The target is a bacterial polymerase beta nucleotidyltransferase domain-containing protein.

Target sequence: MAVKSSKEVDEIVKRYYTLLIRAGFPLEKVILFGSNTRNRQNENSDIDIAIVLKKYSKDRFTTRLELMKFSREFDEIIEPHPFLSAELDGSDPFISEILDNGIEVQL

Starting binder: SKEFFEKFKKLLENKDADETVKLLKENPKIAKKEILYSKEFYDFMAKYFDSPSEYSENGRIIQRVIVDILQ

Predicted structure:
């Protein structure tokens, strides 16, 4: 599919979110951000989501690899970005983008 | 191996993503062994990829190759 609608992106993200819950990740929330939040999409855009967790497994790197394993079901178009709640404080331009322009995904 | 780790480290430190991907793809058994069983190699990777502001196209590509090797 060359371009995805907002509805399709929402459905994809909700399926991923459900998969992570079933896998036992200690999730707090999931936030869609980047190009898919501004109704501006192109055929090469990945779906960037912030995965807010209560804790990492071993560390952030290991946790991201675990999250990426679950993205394979979605043709690897999902780019998961793990964060702890305490890290979402606006101290970093990347984090500020998530806080300022992100859309929390509700199941 | 020590030689593989030093080459991997140099390529990452020089931000040479294409050669890093090539090294991993040409040496999948060695890479898998180092990632799973070498604390020093693992700790280097975890430190290198630990910054949210350093999420680049190149970093993403390298990490996906690593996931592929581990599967």
């Amino acid at each position: 599919m060359a371009v995805k609608s907002s509805k399709e992106v929402d459905e994809i993200v909700k399926r991923y979110y459900t998969l992570l819950i079933r896998a036992g990740f200690p999730l707090e929330k999931v936030i869609l951000f980047g190009s898919n939040t501004r109704n501006r999409q192109n055929e090469n855009s990945d779906i960037d989501i912030a995965i807010v967790l209560k804790k990492y497994s071993k560390d952030r790197f290991t946790t991201r690899l675990e999250l990426m394993k679950f993205s394979r079901e979605f043709d690897e178009i999902i780019e998961p970005h793990p964060f702890l709640s305490a890290e979402l404080d606006g101290s970093d331009p990347f984090i500020s983008e998530i806080l300022d322009n992100g859309i929390e995904v509700q199941l | 191996s020590k030689e593989f780790f030093e080459k991997f480290k140099k390529l990452l430190e020089n931000k040479d993503a294409d050669e890093t991907v090539k090294l991993l793809k040409e040496n999948p058994k060695i890479a898998k062994k180092e990632i799973l069983y070498s604390k020093e190699f693992y700790d280097f990777m975890a430190k290198y990829f630990d910054s949210p502001s350093e999420y680049s196209e190149n970093g993403r590509i390298i990490q996906r190759v690593i996931v592929d090797i581990l599967q």

All structures and effects on binding described here are a model's predictions, not measurements.

## Trial 1

Y42L, M45L and R64E came together. Binder Tyr42 and Met45 lay against target Phe61, the tyrosine also hydrogen-bonding to target Asp59 and Thr62, while binder Arg64 paired with target Glu76 and Glu79. By the model's reckoning, the variant bound far more weakly than the starting design. It could not be placed confidently. Lost hydrogen bonds and an acid facing acids are both plausible causes.

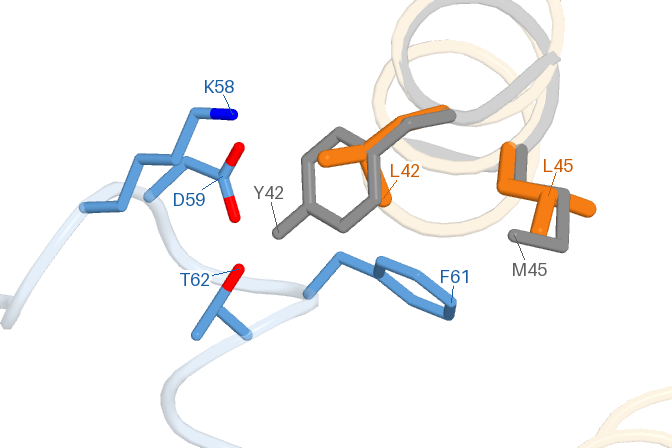
Y42L and M45L overlaid on the starting pose near target Asp59, Phe61 and Thr62, with old side chains gray, new ones orange and target residues blue. Each close-up shows one of several predicted models, with close polar atoms joined by dashes; the text counts only contacts that most of the models share.

## Trial 2

A46L and V67I enlarged binder side chains that touched target Phe61 and target Leu65 and Met68, respectively. With these changes, predicted affinity fell steeply. No reliable pose emerged; either site may have lacked room.

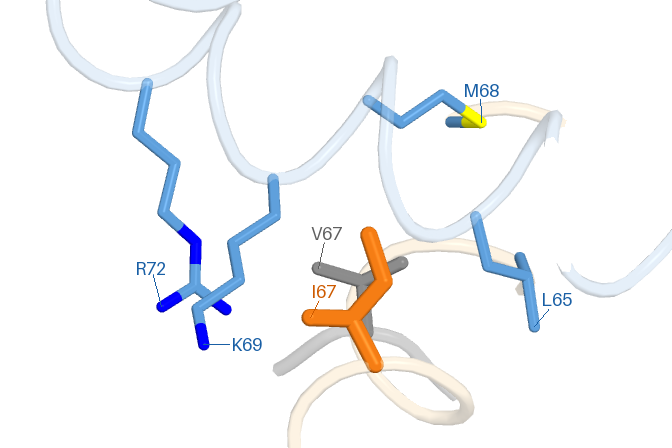
V67I beside target Leu65, Met68, Lys69 and Arg72.

## Trial 3

D50N, S53D and Y55M altered two marginal contacts and binder Tyr55, which lay against target Arg60, Arg64, His81 and Phe94. The binder's modelled hold was much weaker. With the pose uncertain, no single change could be blamed.

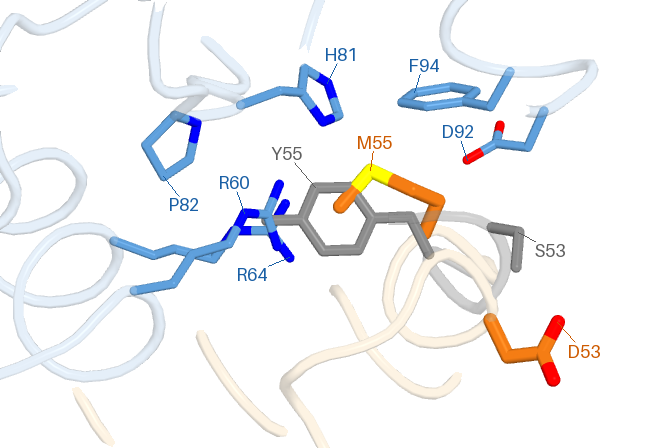
Y55M and S53D near target Arg60, His81, Asp92 and Phe94.

## Trial 4

Y55R replaced the same tyrosine, and E57K reversed a binder charge with no steady partner. Predicted affinity was higher, and this variant became the working design. Binder Arg55 still touched target Phe94 and added a salt bridge to target Asp92, while binder Glu54 now paired with target Arg60 and Arg64. Binder Lys57 had no steady contact. Better charge matching probably helped, although the changes were not separated.

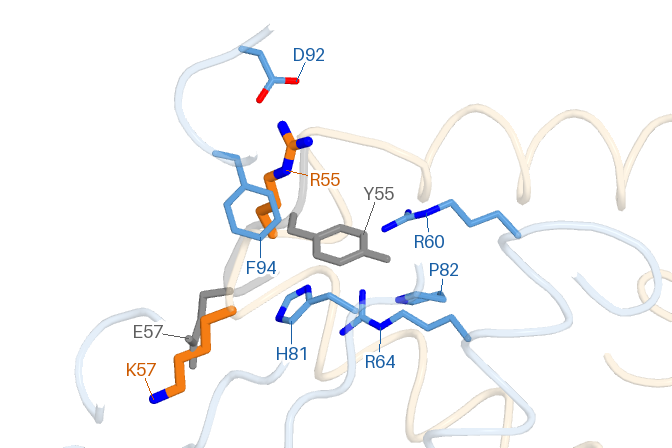
Y55R and E57K with target Arg60, Arg64, Asp92 and Phe94.

## Trial 5

M45L and R64M replaced binder Met45, beside target Phe61, and binder Arg64, with its polar bonds to target Ser71, Glu76, Ile78 and Glu79. The pair was predicted to enhance affinity and was carried forward. Binder Leu45 kept the Phe61 contact, and binder Met64 rested on target Met68, Arg72 and Glu76. Salt bridges must repay the cost of shedding water, so nonpolar packing may have served as well here. Leu45 now looked an unlikely sole culprit in trial 1.

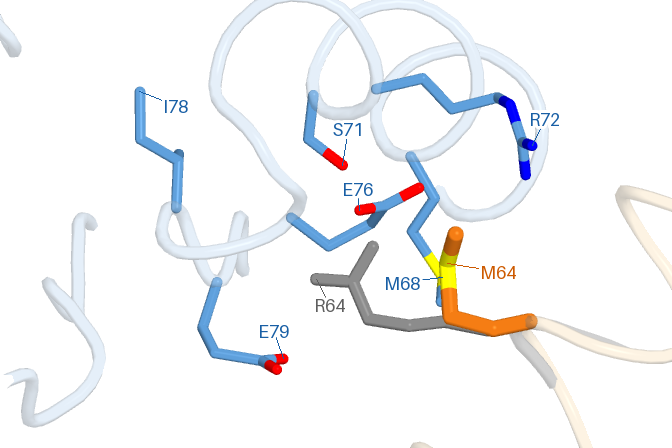
R64M among target Met68, Arg72, Glu76 and Glu79.

## Trial 6

D50T changed a binder aspartate that grazed target Arg60, and R60H changed the binder arginine bridging to target Asp46 and Glu79. Computed binding worsened greatly. Binder Thr50 had no steady partner, and binder His60 touched target Met68 and Glu79 without salt bridges. Either loss might have been responsible.

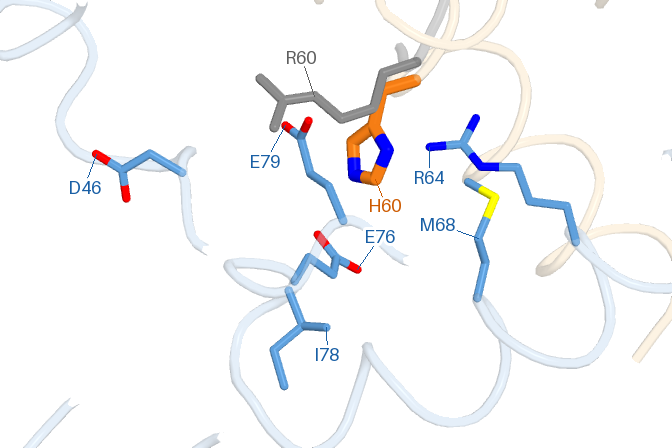
R60H near target Asp46, Met68 and Glu79.

## Trial 7

R60H returned, again replacing the partner of target Asp46 and Glu79, alongside Y37D and D43S at binder positions without steady contacts. The model judged this variant a stronger binder, and it became the working design. Binder His60 again lay on target Met68 and Glu79, while the other two stayed uninvolved. The contacts did not explain the gain, but suspicion for trial 6 shifted to D50T.

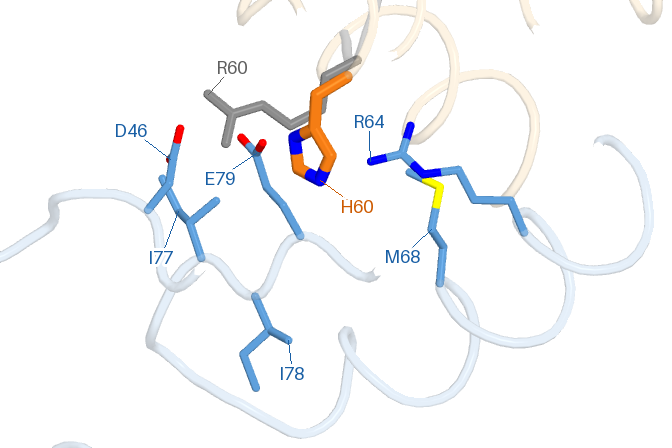
R60H with target Asp46, Met68, Ile78 and Glu79.

## Trial 8

K33F changed a binder residue without target contacts, and D50T replaced an aspartate now salt-bridged to target Arg60. Where both were made, predicted affinity dropped sharply. Neither new residue engaged the target steadily. Threonine has no charge to offer an arginine, which probably mattered.

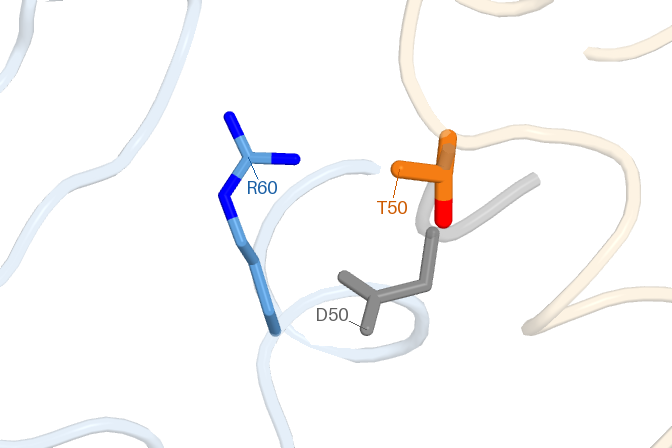
D50T beside target Arg60.

## Trial 9

A46P, D50Y and L70N changed binder residues that met target Phe61, paired with target Arg60 and brushed target Leu65, respectively. The binder's computed grip was far weaker. Its placement was uncertain. Besides the lost charge, proline may have disrupted the helix facing Phe61.

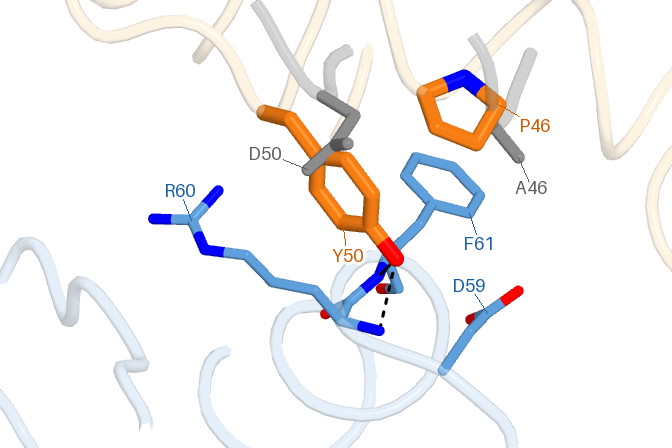
D50Y and A46P near target Asp59, Arg60 and Phe61.

## Trial 10

A46I and D68Y replaced the binder alanine against target Phe61 and the binder aspartate paired with target Arg72. Predicted affinity was much lower than the working design's. No dependable pose was found. Crowding, the lost salt bridge or both could account for this.

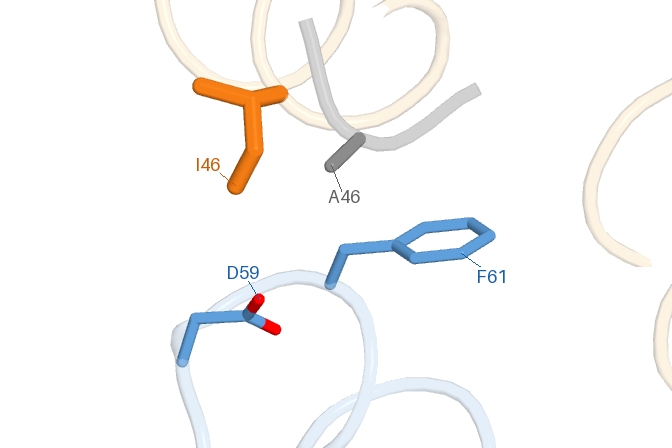
A46I overlaid on the working design's pose beside target Asp59 and Phe61.

## Trial 11

Y42Q replaced the binder tyrosine contacting target Lys58, Asp59, Phe61 and Thr62, and K57N replaced a lysine by now paired with target Asp46. Together they greatly reduced modelled affinity. Neither new residue held a steady contact, and binder Ala46 left target Phe61. Glutamine can hydrogen-bond, but probably could not stand in for the ring's broad surface.

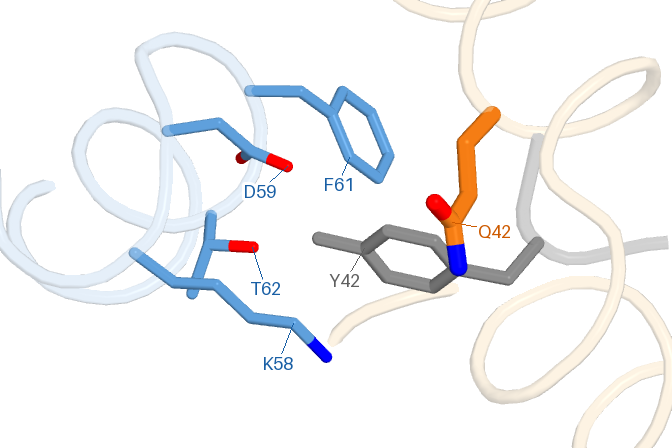
Y42Q with target Lys58, Asp59, Phe61 and Thr62.

## Trial 12

Y42F removed the binder hydroxyl at target Asp59 and Thr62, M64V shortened the side chain on target Met68 and Arg72, and I66H changed a faint contact with target Leu65. Predicted binding deteriorated severely. The model settled on no trustworthy pose. The hydroxyl may matter, but the accompanying changes left that unproven.

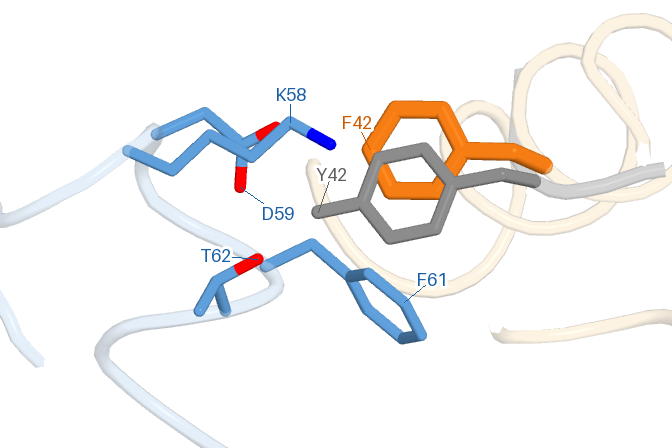
Y42F overlaid on the working design's pose near target Asp59, Phe61 and Thr62.

## Trial 13

A46L again enlarged the binder alanine beside target Phe61, and Q63V replaced a glutamine hydrogen-bonded to target Arg64. By the model's estimate, this was a far weaker binder. Binder Leu46 touched target Asp59 instead of Phe61, binder Val63 lay on target Arg64 and Met68 without the hydrogen bond, and binder Glu54 lost several contacts. The extra bulk may have shifted the binder.

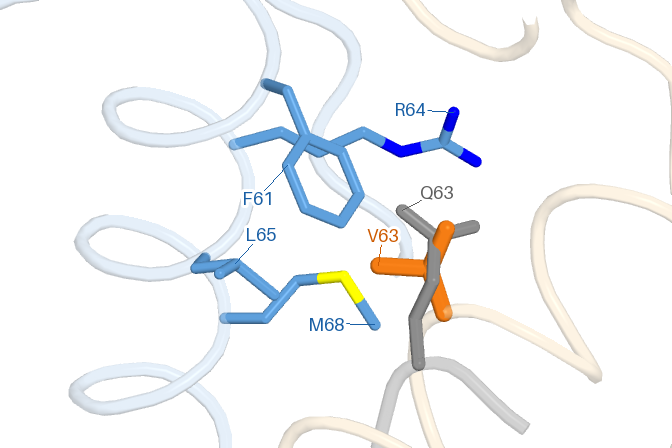
Q63V among target Phe61, Arg64, Leu65 and Met68.

## Trial 14

D50L and E54N neutralized two binder acids, both paired with target Arg60 and the latter also with target Arg64. V67A trimmed the valine on target Leu65 and Lys69. With all three, expected affinity plunged. The pose was unresolved; leaving the arginines without these partners may have compounded a loss of packing.

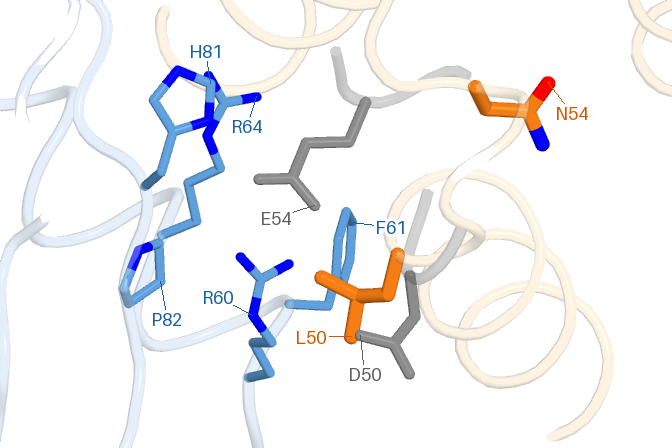
E54N and D50L overlaid on the working design's pose near target Arg60, Arg64 and His81.

## Trial 15

K2R and K39E changed binder residues without steady contacts, while E54G removed the loop side chain engaging target Arg60, Arg64 and His81. The predicted hold was stronger, and all three were kept. None of the new residues touched the target steadily, but binder Asp50 now reached target Arg64 as well as Arg60, and binder Met64 gained a backbone hydrogen bond with target Arg72. A more flexible loop may have let the helices settle, with one acid serving both arginines.

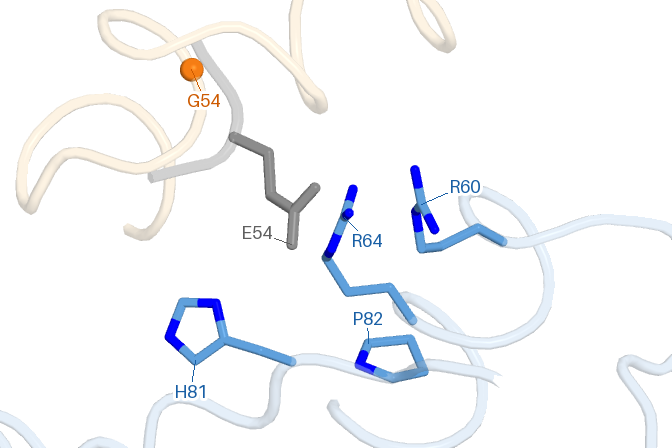
E54G near target Arg60, Arg64, His81 and Pro82.

## Trial 16

D16N changed a binder loop residue without target contacts, and A46V enlarged the alanine on target Phe61. Computed affinity was lower, though this was no collapse. Binder Val46 kept its contact and a few others appeared, but the two bonds gained in trial 15 vanished. Even modest bulk seemed unwelcome here.

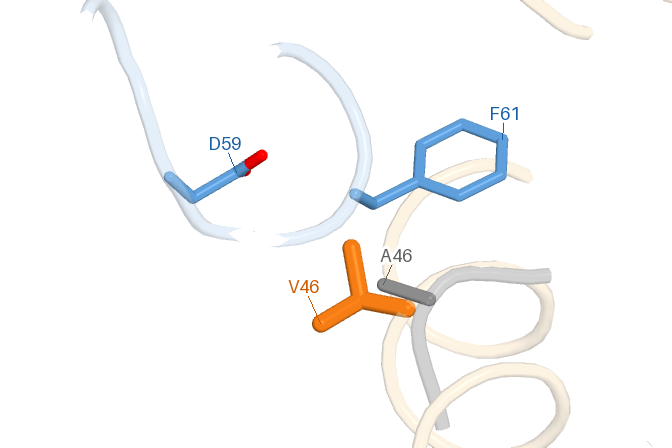
A46V beside target Asp59 and Phe61.

## Trial 17

L45Q and F49L changed two binder residues on target Phe61, and Q63S shortened the glutamine bonded to target Arg64. The combination was predicted to reduce affinity heavily. The first two still touched Phe61, and binder Leu49 gained a backbone hydrogen bond with target Arg64, but binder Ser63 lost its hydrogen bond, and both gains of trial 15 disappeared. Glutamine and leucine probably covered the target's ring less well.

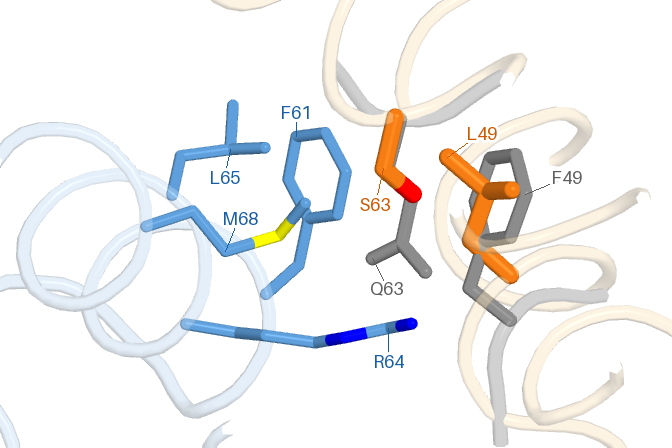
Q63S and F49L with target Phe61, Arg64, Leu65 and Met68.

## Trial 18

Q63E put a charge on the binder's partner for target Arg64 and Met68, and V67W enlarged the valine against target Leu65 and Lys69. Modelled binding became far worse. The complex had no convincing arrangement. Tryptophan may have been too large, though the glutamate could have contributed.

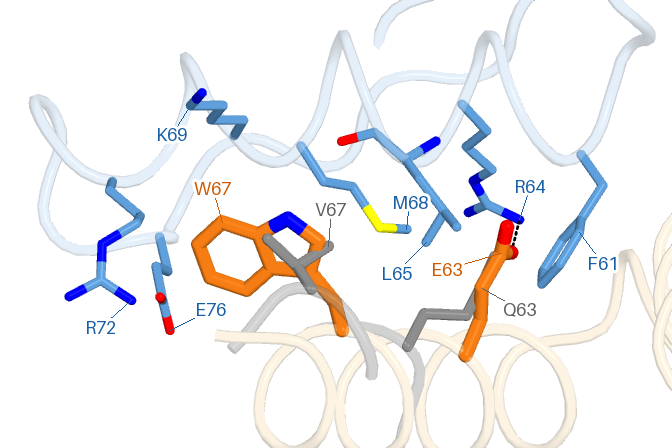
V67W and Q63E near target Arg64, Leu65, Met68 and Lys69.

## Trial 19

F5H changed a binder residue with no steady target contact, and D50T replaced the aspartate bridging target Arg60 and Arg64. The model rated this variant a much weaker binder. Binder Thr50 only grazed target Arg60. The lost salt bridges were the likely reason, although His5 might have disturbed the fold.

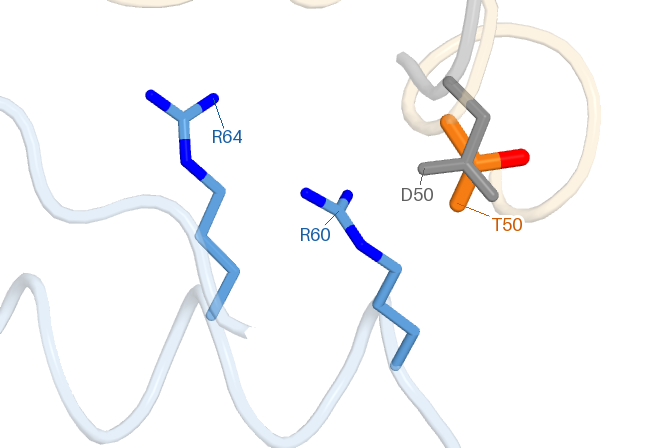
D50T beside target Arg60 and Arg64.

## The final design

The best design came from trial 15 and was predicted to bind far better than the start, with a confidently modelled interface. It carried K2R, Y37D, K39E, D43S, M45L, E54G, Y55R, E57K, R60H and R64M.

Final binder: SREFFEKFKKLLENKDADETVKLLKENPKIAKKEILDSEEFYSFLAKYFDSPSGRSKNGHIIQMVIVDILQ

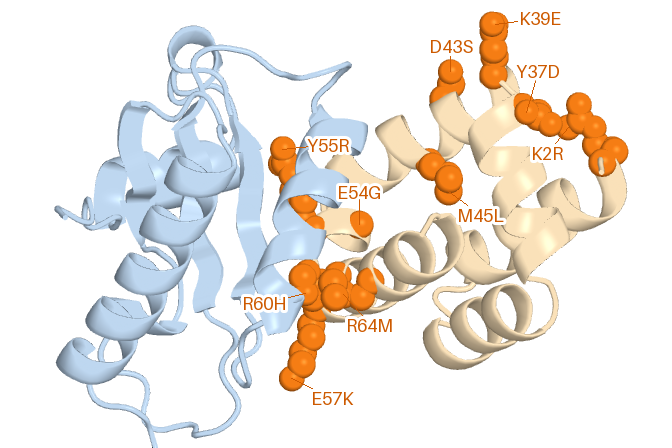
The final complex, with the target pale blue, the binder pale orange and side chains that differ from the start as orange spheres.

Changes always came in groups, so preferences at single positions are inferences. The predictions favor surrounding target Phe61 with binder Tyr42, a nonpolar residue such as Leu45, a small Ala46 and an aromatic Phe49, with the tyrosine also bonding to target Asp59 and Thr62. They favor an acid at binder position 50 and glutamine at 63, facing target Arg60 and Arg64. The binder's loop accommodated Gly54, with Arg55 against target Phe94.

Along target Leu65, Met68 and Arg72, the predictions favor Met64 and a compact Val67 on the binder, with His60 accepted nearby and Asp68 pairing with the arginine. They argue against enlarging binder Ala46, resizing Val67, neutralizing Asp50, replacing Tyr42 or Gln63, or putting an acid at position 64. Salt bridges were not all equally valuable: those from binder positions 54, 60 and 64 were given up as predicted binding improved, whereas every variant lacking Asp50 fared far worse.